User: The target is a transposase, with this sequence: MKLEDKKVILKKIKRLPDQIDGYTICSFKKDRSIKAYTQNTEKGIIYFLHEEGYDTQTFMFTEKKEFHKQMKKLIEKEFPRSHKLYVNQHF
The starting binder is a nanobody: EVQLVESGGGVVQPGGSLRLSCAASGFTIDDSVMSWVRQAPGKGPEWVSYIFAGYDFIRYADSVKGRFTISRDNSKNTLYLQMNSLRPEDTALYYCAKPEKYIIEPPTDLSSQGTLVTVSS

Here is the predicted structure of the unmutated complex.
């Protein structure tokens, strides 16, 4: 995993590719995480977010804008005081 | 008003089959993610399958893959779960659900009464 600035992670959300095998953001203690991934279908891309921390739940979207918006919300929710976060990405 | 009414549950022997139905009103099932959820005695809710019919996207829990089939009939606005090769561990109260606010796991809106499936010798 690579350590990155939370501010940089937030700015990079809009530049995430349309195909994501796994994009994981973890707290420094690795006790909270957000994982993003996508599934291609014949009718388009389905976007997923899995939150593990203060809540454990999975979100599904068909619109990239809503996926980005929720990802920002989850980062702020699960990592409210963090300055740096661990990132692992498979595109 | 959104309403979901499950039916088709019952008592069946191991290896048997049942077909559950979920009649929906107040929305069009083809425009929504729809899911089947079950709750075994003394356990929390467990998702079983979901379908996003507009995307021809279907998923199953590993525990039911190859045995259960989710489908829908748009003319009747009805969701189905065909359950084959039933096992005692499939015993549960089964609900259909329309997930709220994009959340597909865990299930968050079980507003119906469900239909009971008992698999027993």
């Amino acid at each position: 995993m690579k350590l990155e600035d939370k501010k940089v992670i937030l700015k990079k959300i809009k530049r995430l590719p349309d195909q994501i095998d796994g994009y994981t953001i973890c707290s420094f203690k690795k006790d909270r995480s957000i994982k993003a991934y996508t599934q291609n279908t014949e009718k388009g891309i389905i976007y997923f977010l899995h939150e593990e921390g203060y809540d454990t739940q999975t979100f599904m979207f068909t619109e990239k804008k809503e996926f980005h918006k929720q990802m920002k919300k989850l980062i702020e929710k699960e990592f409210p005081r963090s300055h740096k976060l661990y990132v692992n990405q498979h595109f | 008003e959104v309403q979901l009414v499950e039916s088709g549950g019952g008592v069946v022997q191991p290896g048997g089959s049942l077909r559950l139905s979920c009649a929906a009103s107040g929305f069009t099932i083809d425009d929504s993610v729809m899911s089947w959820v079950r709750q075994a005695p003394g356990k929390g809710p467990e998702w079983v399958s979901y379908i996003f019919a507009g995307y021809d996207f279907i998923r199953y829990a590993d525990s039911v893959k190859g045995r259960f089939t989710i489908s829908r009939d748009n003319s009747k606005n009805t969701l189905y779960l065909q359950m084959n090769s039933l096992r005692p561990e499939d015993t549960a109260l089964y609900y259909c659900a329309k997930p709220e606010k994009y959340i597909i796991e865990p299930p968050t809106d079980l507003s119906s009464q469900g239909t009971l499936v008992t698999v027993s010798s």
How does it sit on the target?

Advisor: Its CDR3 loop runs along a target strand, with binder Y102, I104 and E105 making backbone hydrogen bonds to target M60 and T58. Binder F52, Y55 and F57 cover a neighbouring patch that includes target I46, F48, M60 and T62, and binder R59 hydrogen-bonds to target Q39. Numbering is sequential along each chain, with no antibody scheme.

Structures and effects alike come from a prediction model and its assessment of the interface, not from measurement.

User: What does R59→Y do in the binder?

Advisor: Predicted affinity decreases, so the starting design stays. Tyrosine may be unable to replace the flexible arginine's hydrogen bond to target Q39, but the mutant has no reliable pose to confirm that.

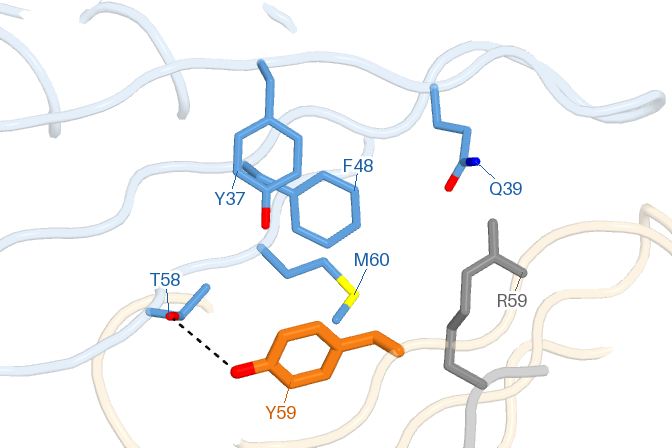
R59→Y near target Y37, Q39 and F48, with the old side chain gray, the new one orange and target residues blue. Dashes in these pictures mark polar contacts in a single prediction; the text counts only contacts that most of the models share.

User: And Y102→N?

Advisor: Predicted binding is stronger, and this becomes the current lead. Asparagine gives up tyrosine's contact with target E66 but still rests against F61 and pairs with the M60 backbone. Its small amide adds a hydrogen bond to that backbone, which may explain the gain.

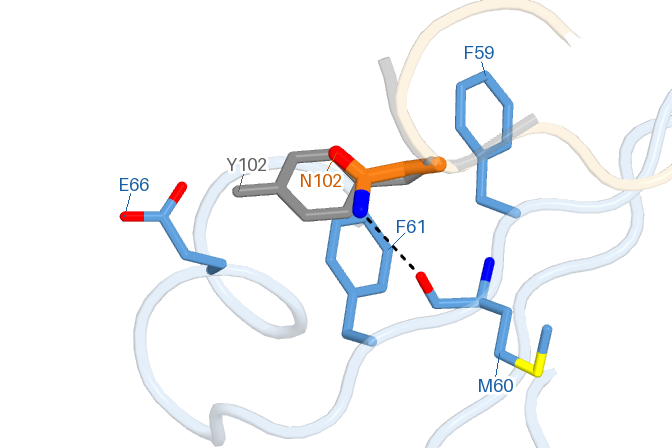
Y102→N beside target M60, F61 and E66.

User: What about D56→R/I103→S?

Advisor: The predicted effect is strongly negative. In the current lead, binder D56 only grazes target K43, while I103 lies against target Q57 and F59. The mutant cannot be placed confidently. Lost hydrophobic packing or a positive charge near the lysine could be responsible.

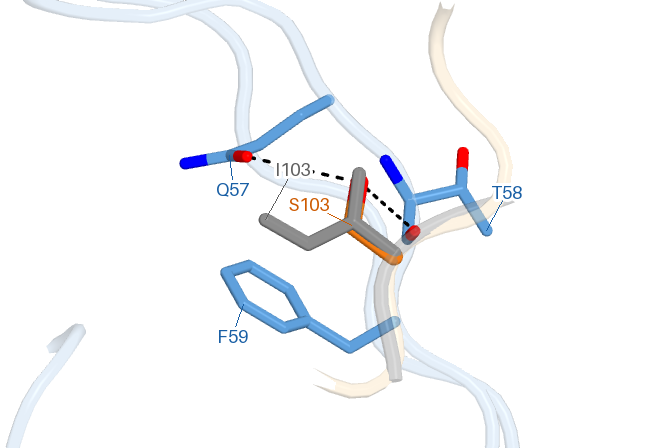
I103→S with target Q57, T58 and F59.

User: How does F52→W/E105→H fare?

Advisor: Predicted binding is weaker. Binder F52 fits against target I46, M60 and T62, and binder E105 hydrogen-bonds to target T58. Tryptophan might crowd the patch, or histidine might disrupt the bonding, but the mutant's pose is uncertain and neither mutation is isolated.

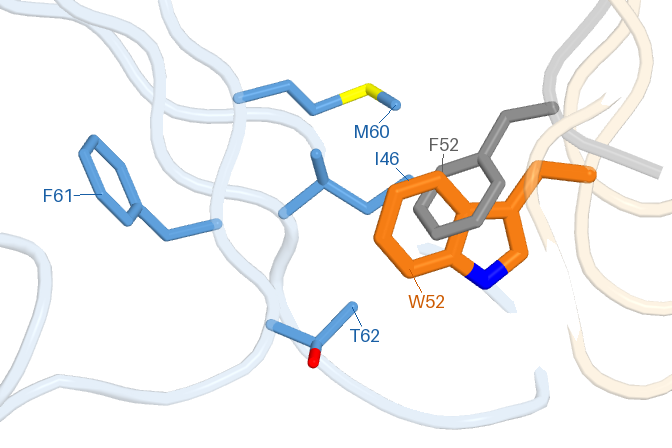
F52→W among target I46, M60, F61 and T62.

User: What happens with G54→L?

Advisor: Predicted affinity decreases. The glycine's backbone hydrogen-bonds to target K43, and without a dependable pose for the leucine mutant, the contacts leave the cause open.

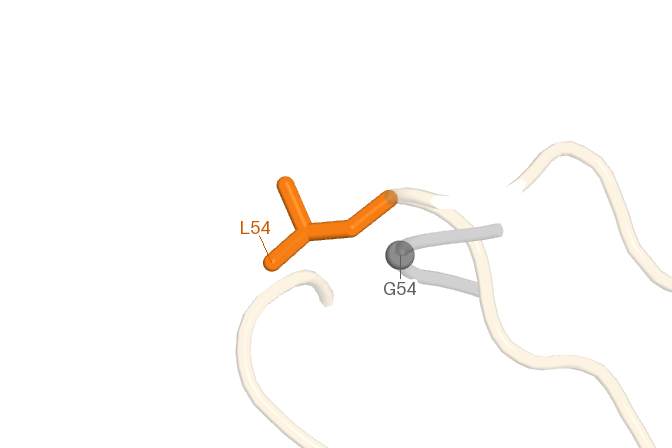
G54→L, with no target residue near enough to draw.

User: And F57→L?

Advisor: Predicted binding is much weaker. The binder's ring spans target Q39, I46 and F48. This design may depend on that broad aromatic surface, although no trustworthy pose shows what the smaller leucine does.

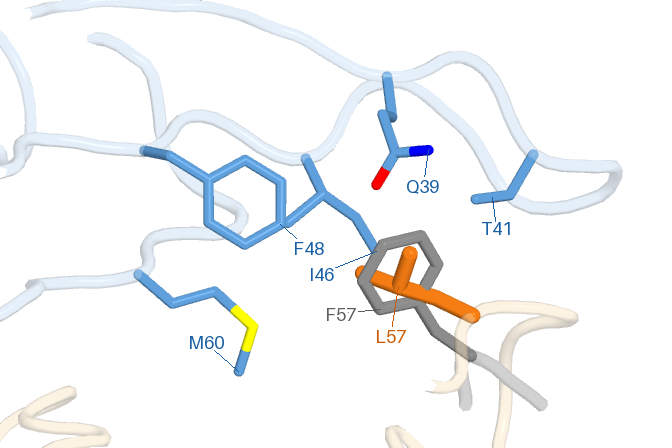
F57→L facing target Q39, I46 and F48.

User: What about F57→K?

Advisor: Predicted affinity decreases sharply, and the model finds no convincing placement. Lysine would remove the ring and bring a charge toward the hydrophobic target I46 and F48, probably a poor match.

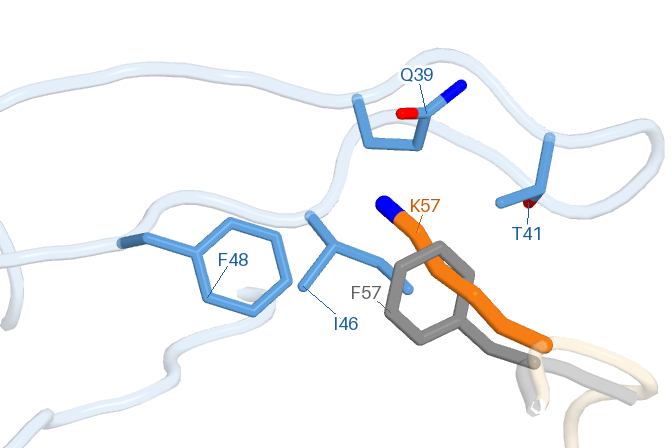
F57→K laid onto the earlier design's pose, near target Q39, T41, I46 and F48.

User: What does N102→I do?

Advisor: It has a large negative predicted effect. Isoleucine cannot supply asparagine's side-chain hydrogen bond to the target M60 backbone. Tyrosine lacks that bond too, so branching close to the backbone may add a cost, though the pose is too uncertain to tell.

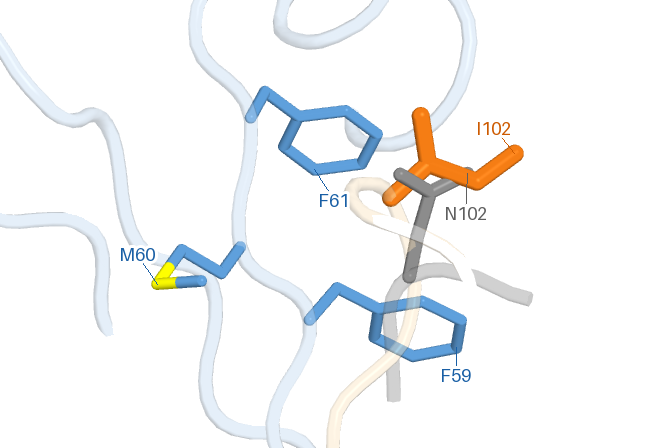
N102→I next to target F59, M60 and F61.

User: How about I104→V?

Advisor: Predicted affinity increases, so the current lead now carries Y102→N/I104→V. Like isoleucine, valine pairs with the target T58 backbone and sits against T58 and M60. These unchanged contacts do not explain the gain; perhaps the shorter side chain fits more easily.

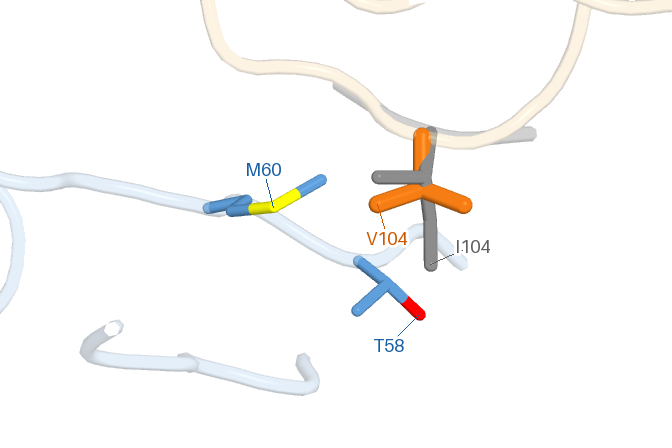
I104→V against target T58 and M60.

User: What comes of G54→L/P106→G?

Advisor: Predicted binding is much stronger, and both mutations join the current lead. Binder L54 keeps the backbone hydrogen bond to target K43. G106 brushes target Q57, where the proline has no lasting contact in the previous lead. Nearby, binder P107 takes over from E105 against Q57, and E105 now bonds to the target T58 backbone through its own backbone. Binder Y55 loses contact with target G44.

Glycine's flexibility may let CDR3 settle along the strand. G54→L alone is unfavorable in an earlier lead, which points toward P106→G or the combination, but no mutant isolates P106→G.

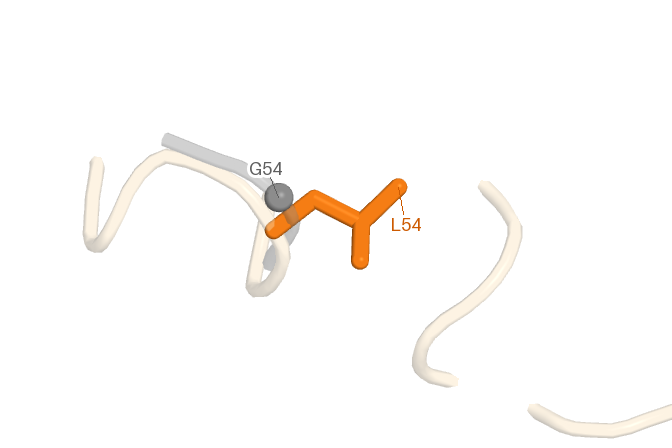
G54→L, with no target residue within drawing range.

User: What about V104→L?

Advisor: Predicted affinity decreases greatly. Leucine keeps valine's contacts with target T58 and M60, but binder F52 loses target T62 and binder P107 loses target Q57. Unlike valine and isoleucine, leucine branches farther from the backbone, a shape that may nudge the surrounding interface apart.

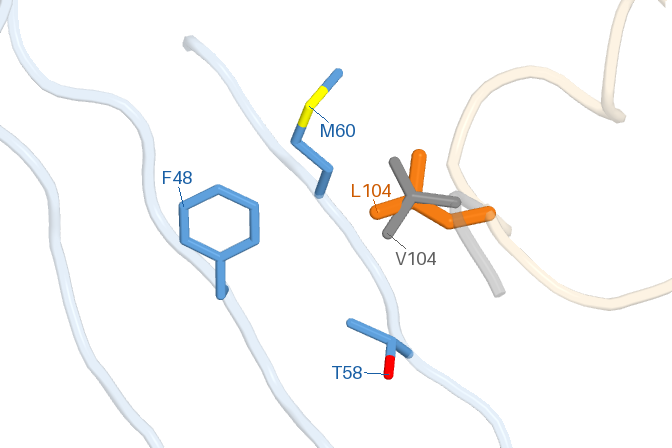
V104→L near target F48, T58 and M60.

User: And V33→E/N102→P?

Advisor: The predicted effect is strongly negative. Binder E33 presses against target M60, which valine only skims. P102 retains a backbone bond to M60 and contact with target F61, and adds target F59, while binder P107 leaves target Q57. A charge against methionine could be costly, as could a rigid proline in a paired strand; the two cannot be separated here.

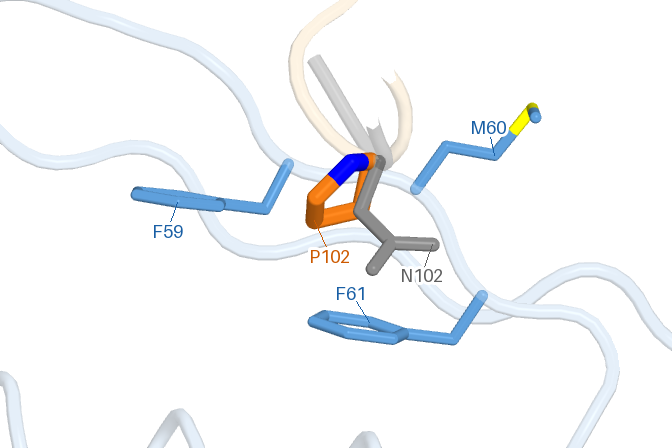
N102→P alongside target F59, M60 and F61.

User: How does R59→K/I103→Y compare?

Advisor: Predicted binding is about the same, and the current lead stays. Lysine loses the hydrogen bond to target Q39 and only grazes Y37, while tyrosine covers target Q57 and F59 as isoleucine does. Binder Y55 gains target G44 and binder P107 loses target Q57, changes that may be minor or may offset each other.

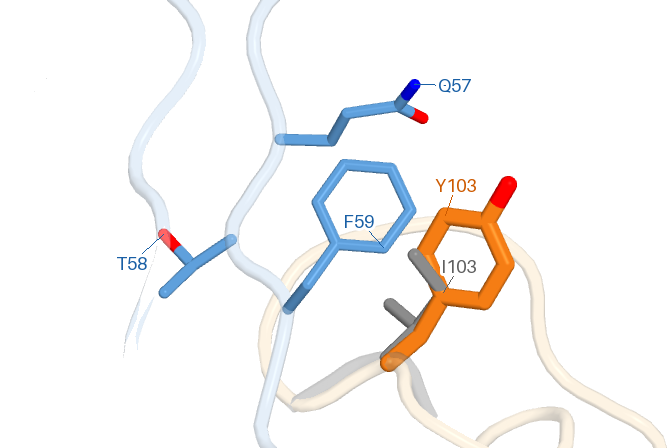
I103→Y with target Q57, T58 and F59.

User: What does Y50→L/P107→N do?

Advisor: Predicted binding is far weaker. Binder Y50 lightly touches target F48 and P107 rests on target Q57, whereas neither replacement holds a steady contact. Losing proline's packing and rigidity may matter, but so may losing tyrosine's support within the nanobody.

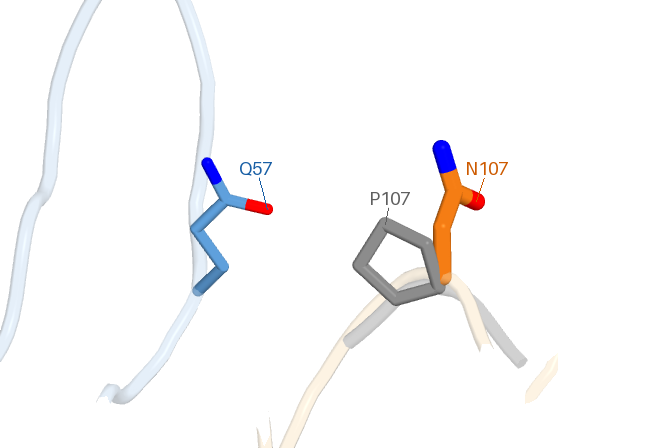
P107→N near target Q57.

User: And T28→N/N102→G?

Advisor: Predicted affinity decreases. Binder position 28 makes no stable target contact with either residue. Glycine at 102 preserves the backbone bond to target M60 but loses the packing against F61, making it the likelier cause.

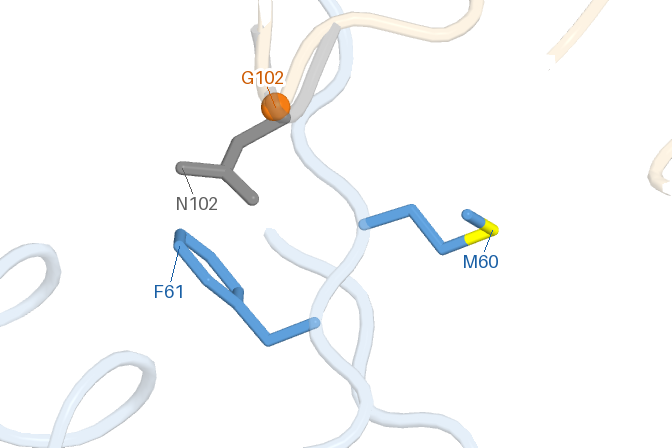
N102→G beside target M60 and F61.

User: What about N102→G alone?

Advisor: The predicted effect is again negative, so this mutation suffices without T28→N. The bond to target M60 survives and the F61 contact disappears, suggesting that position 102 contributes a useful side chain as well as its backbone.

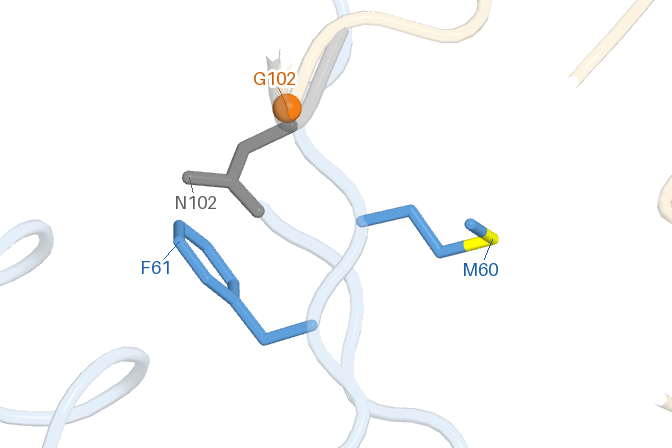
N102→G with target M60 and F61.

User: How does F57→V fare?

Advisor: Predicted affinity is essentially unchanged, and the current lead keeps phenylalanine. Valine only skims target Q39, T41, I46 and F48, and binder F52 loses target T62. Evidently this design can tolerate thinner packing here.

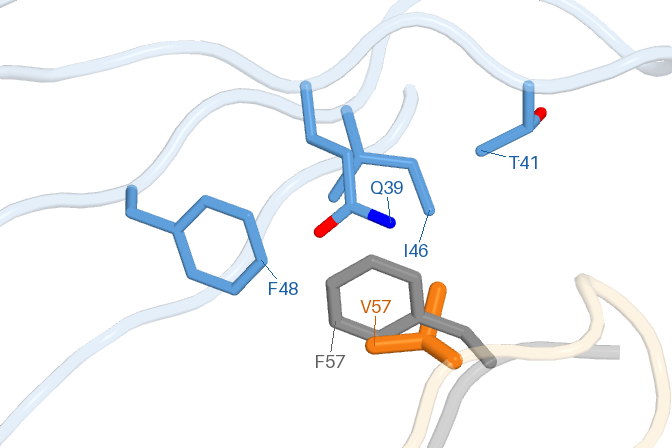
F57→V facing target Q39, T41, I46 and F48.

User: What does R59→K do by itself?

Advisor: The predicted effect is neutral, so arginine stays. The hydrogen bond to target Q39 gives way to a glancing contact with Y37. Binder Y55 gains target G44, and binder I103 loses target Q57. The Q39 bond appears dispensable here, at least when a flexible, positive side chain remains.

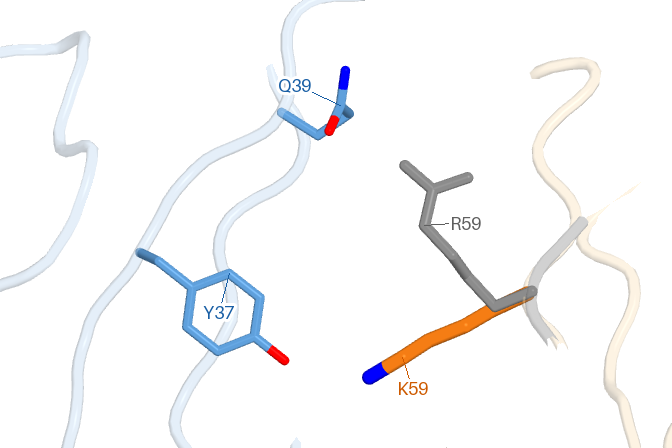
R59→K near target Y37 and Q39.

User: And F57→L on the current lead?

Advisor: Predicted binding hardly changes, and the mutation is not carried forward. Leucine retains target Q39 and I46 but not F48, while binder F52 loses target T62 and binder I103 loses target Q57. The same mutation is very costly before I104→V and G54→L/P106→G, so those changes may reduce the dependence on this ring.

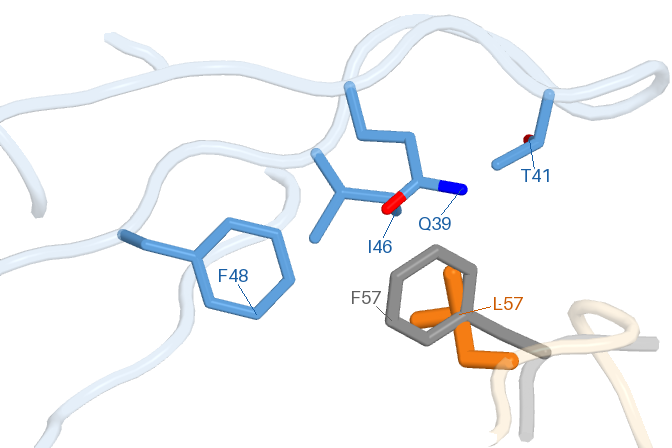
F57→L among target Q39, T41, I46 and F48.

User: Which design is best overall?

Advisor: It is G54→L/Y102→N/I104→V/P106→G, with a confidently modelled interface and much stronger predicted binding than the start.
Its sequence is: EVQLVESGGGVVQPGGSLRLSCAASGFTIDDSVMSWVRQAPGKGPEWVSYIFALYDFIRYADSVKGRFTISRDNSKNTLYLQMNSLRPEDTALYYCAKPEKNIVEGPTDLSSQGTLVTVSS

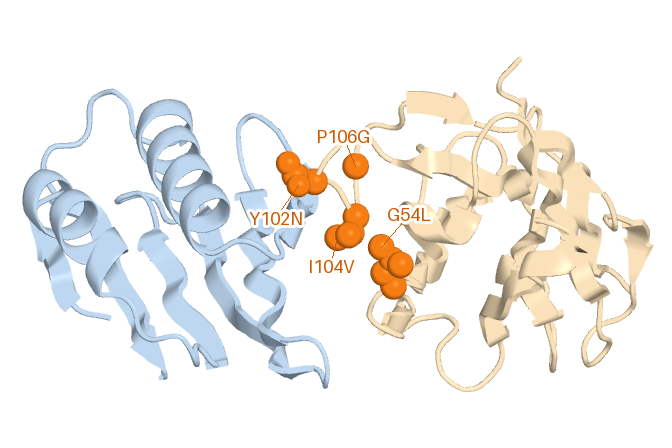
The whole final complex, with the target pale blue, the binder pale orange and the side chains that differ from the start as orange spheres.

User: What does this target want from a binder?

Advisor: The predictions favor a CDR3 that pairs with the target strand, through backbone bonds from binder 102 to target M60 and from binder 104 and 105 to target T58. In the binder, they prefer asparagine at 102, compact valine at 104 and a packing side chain such as isoleucine or tyrosine at 103. The best design also has glutamate at 105 bonding to target T58, proline at 107 against target Q57, and glycine at 106 in combination with leucine at 54.

Beside that strand, the binder's aromatic F52, Y55 and F57 cover the patch around target I46, F48, M60 and T62. Phenylalanine is the safest choice at binder 57, with smaller hydrophobic residues tolerated in the best design, where either arginine or lysine serves at 59.

The predictions argue against leucine at binder 104, isoleucine or glycine at 102, lysine at 57 and tyrosine at 59. Serine at 103, proline at 102, glutamate at 33 and asparagine at 107 are also suspect, though seen only in paired mutations. Since one mutation can be costly in one design and neutral in another, each preference depends on the rest of the interface.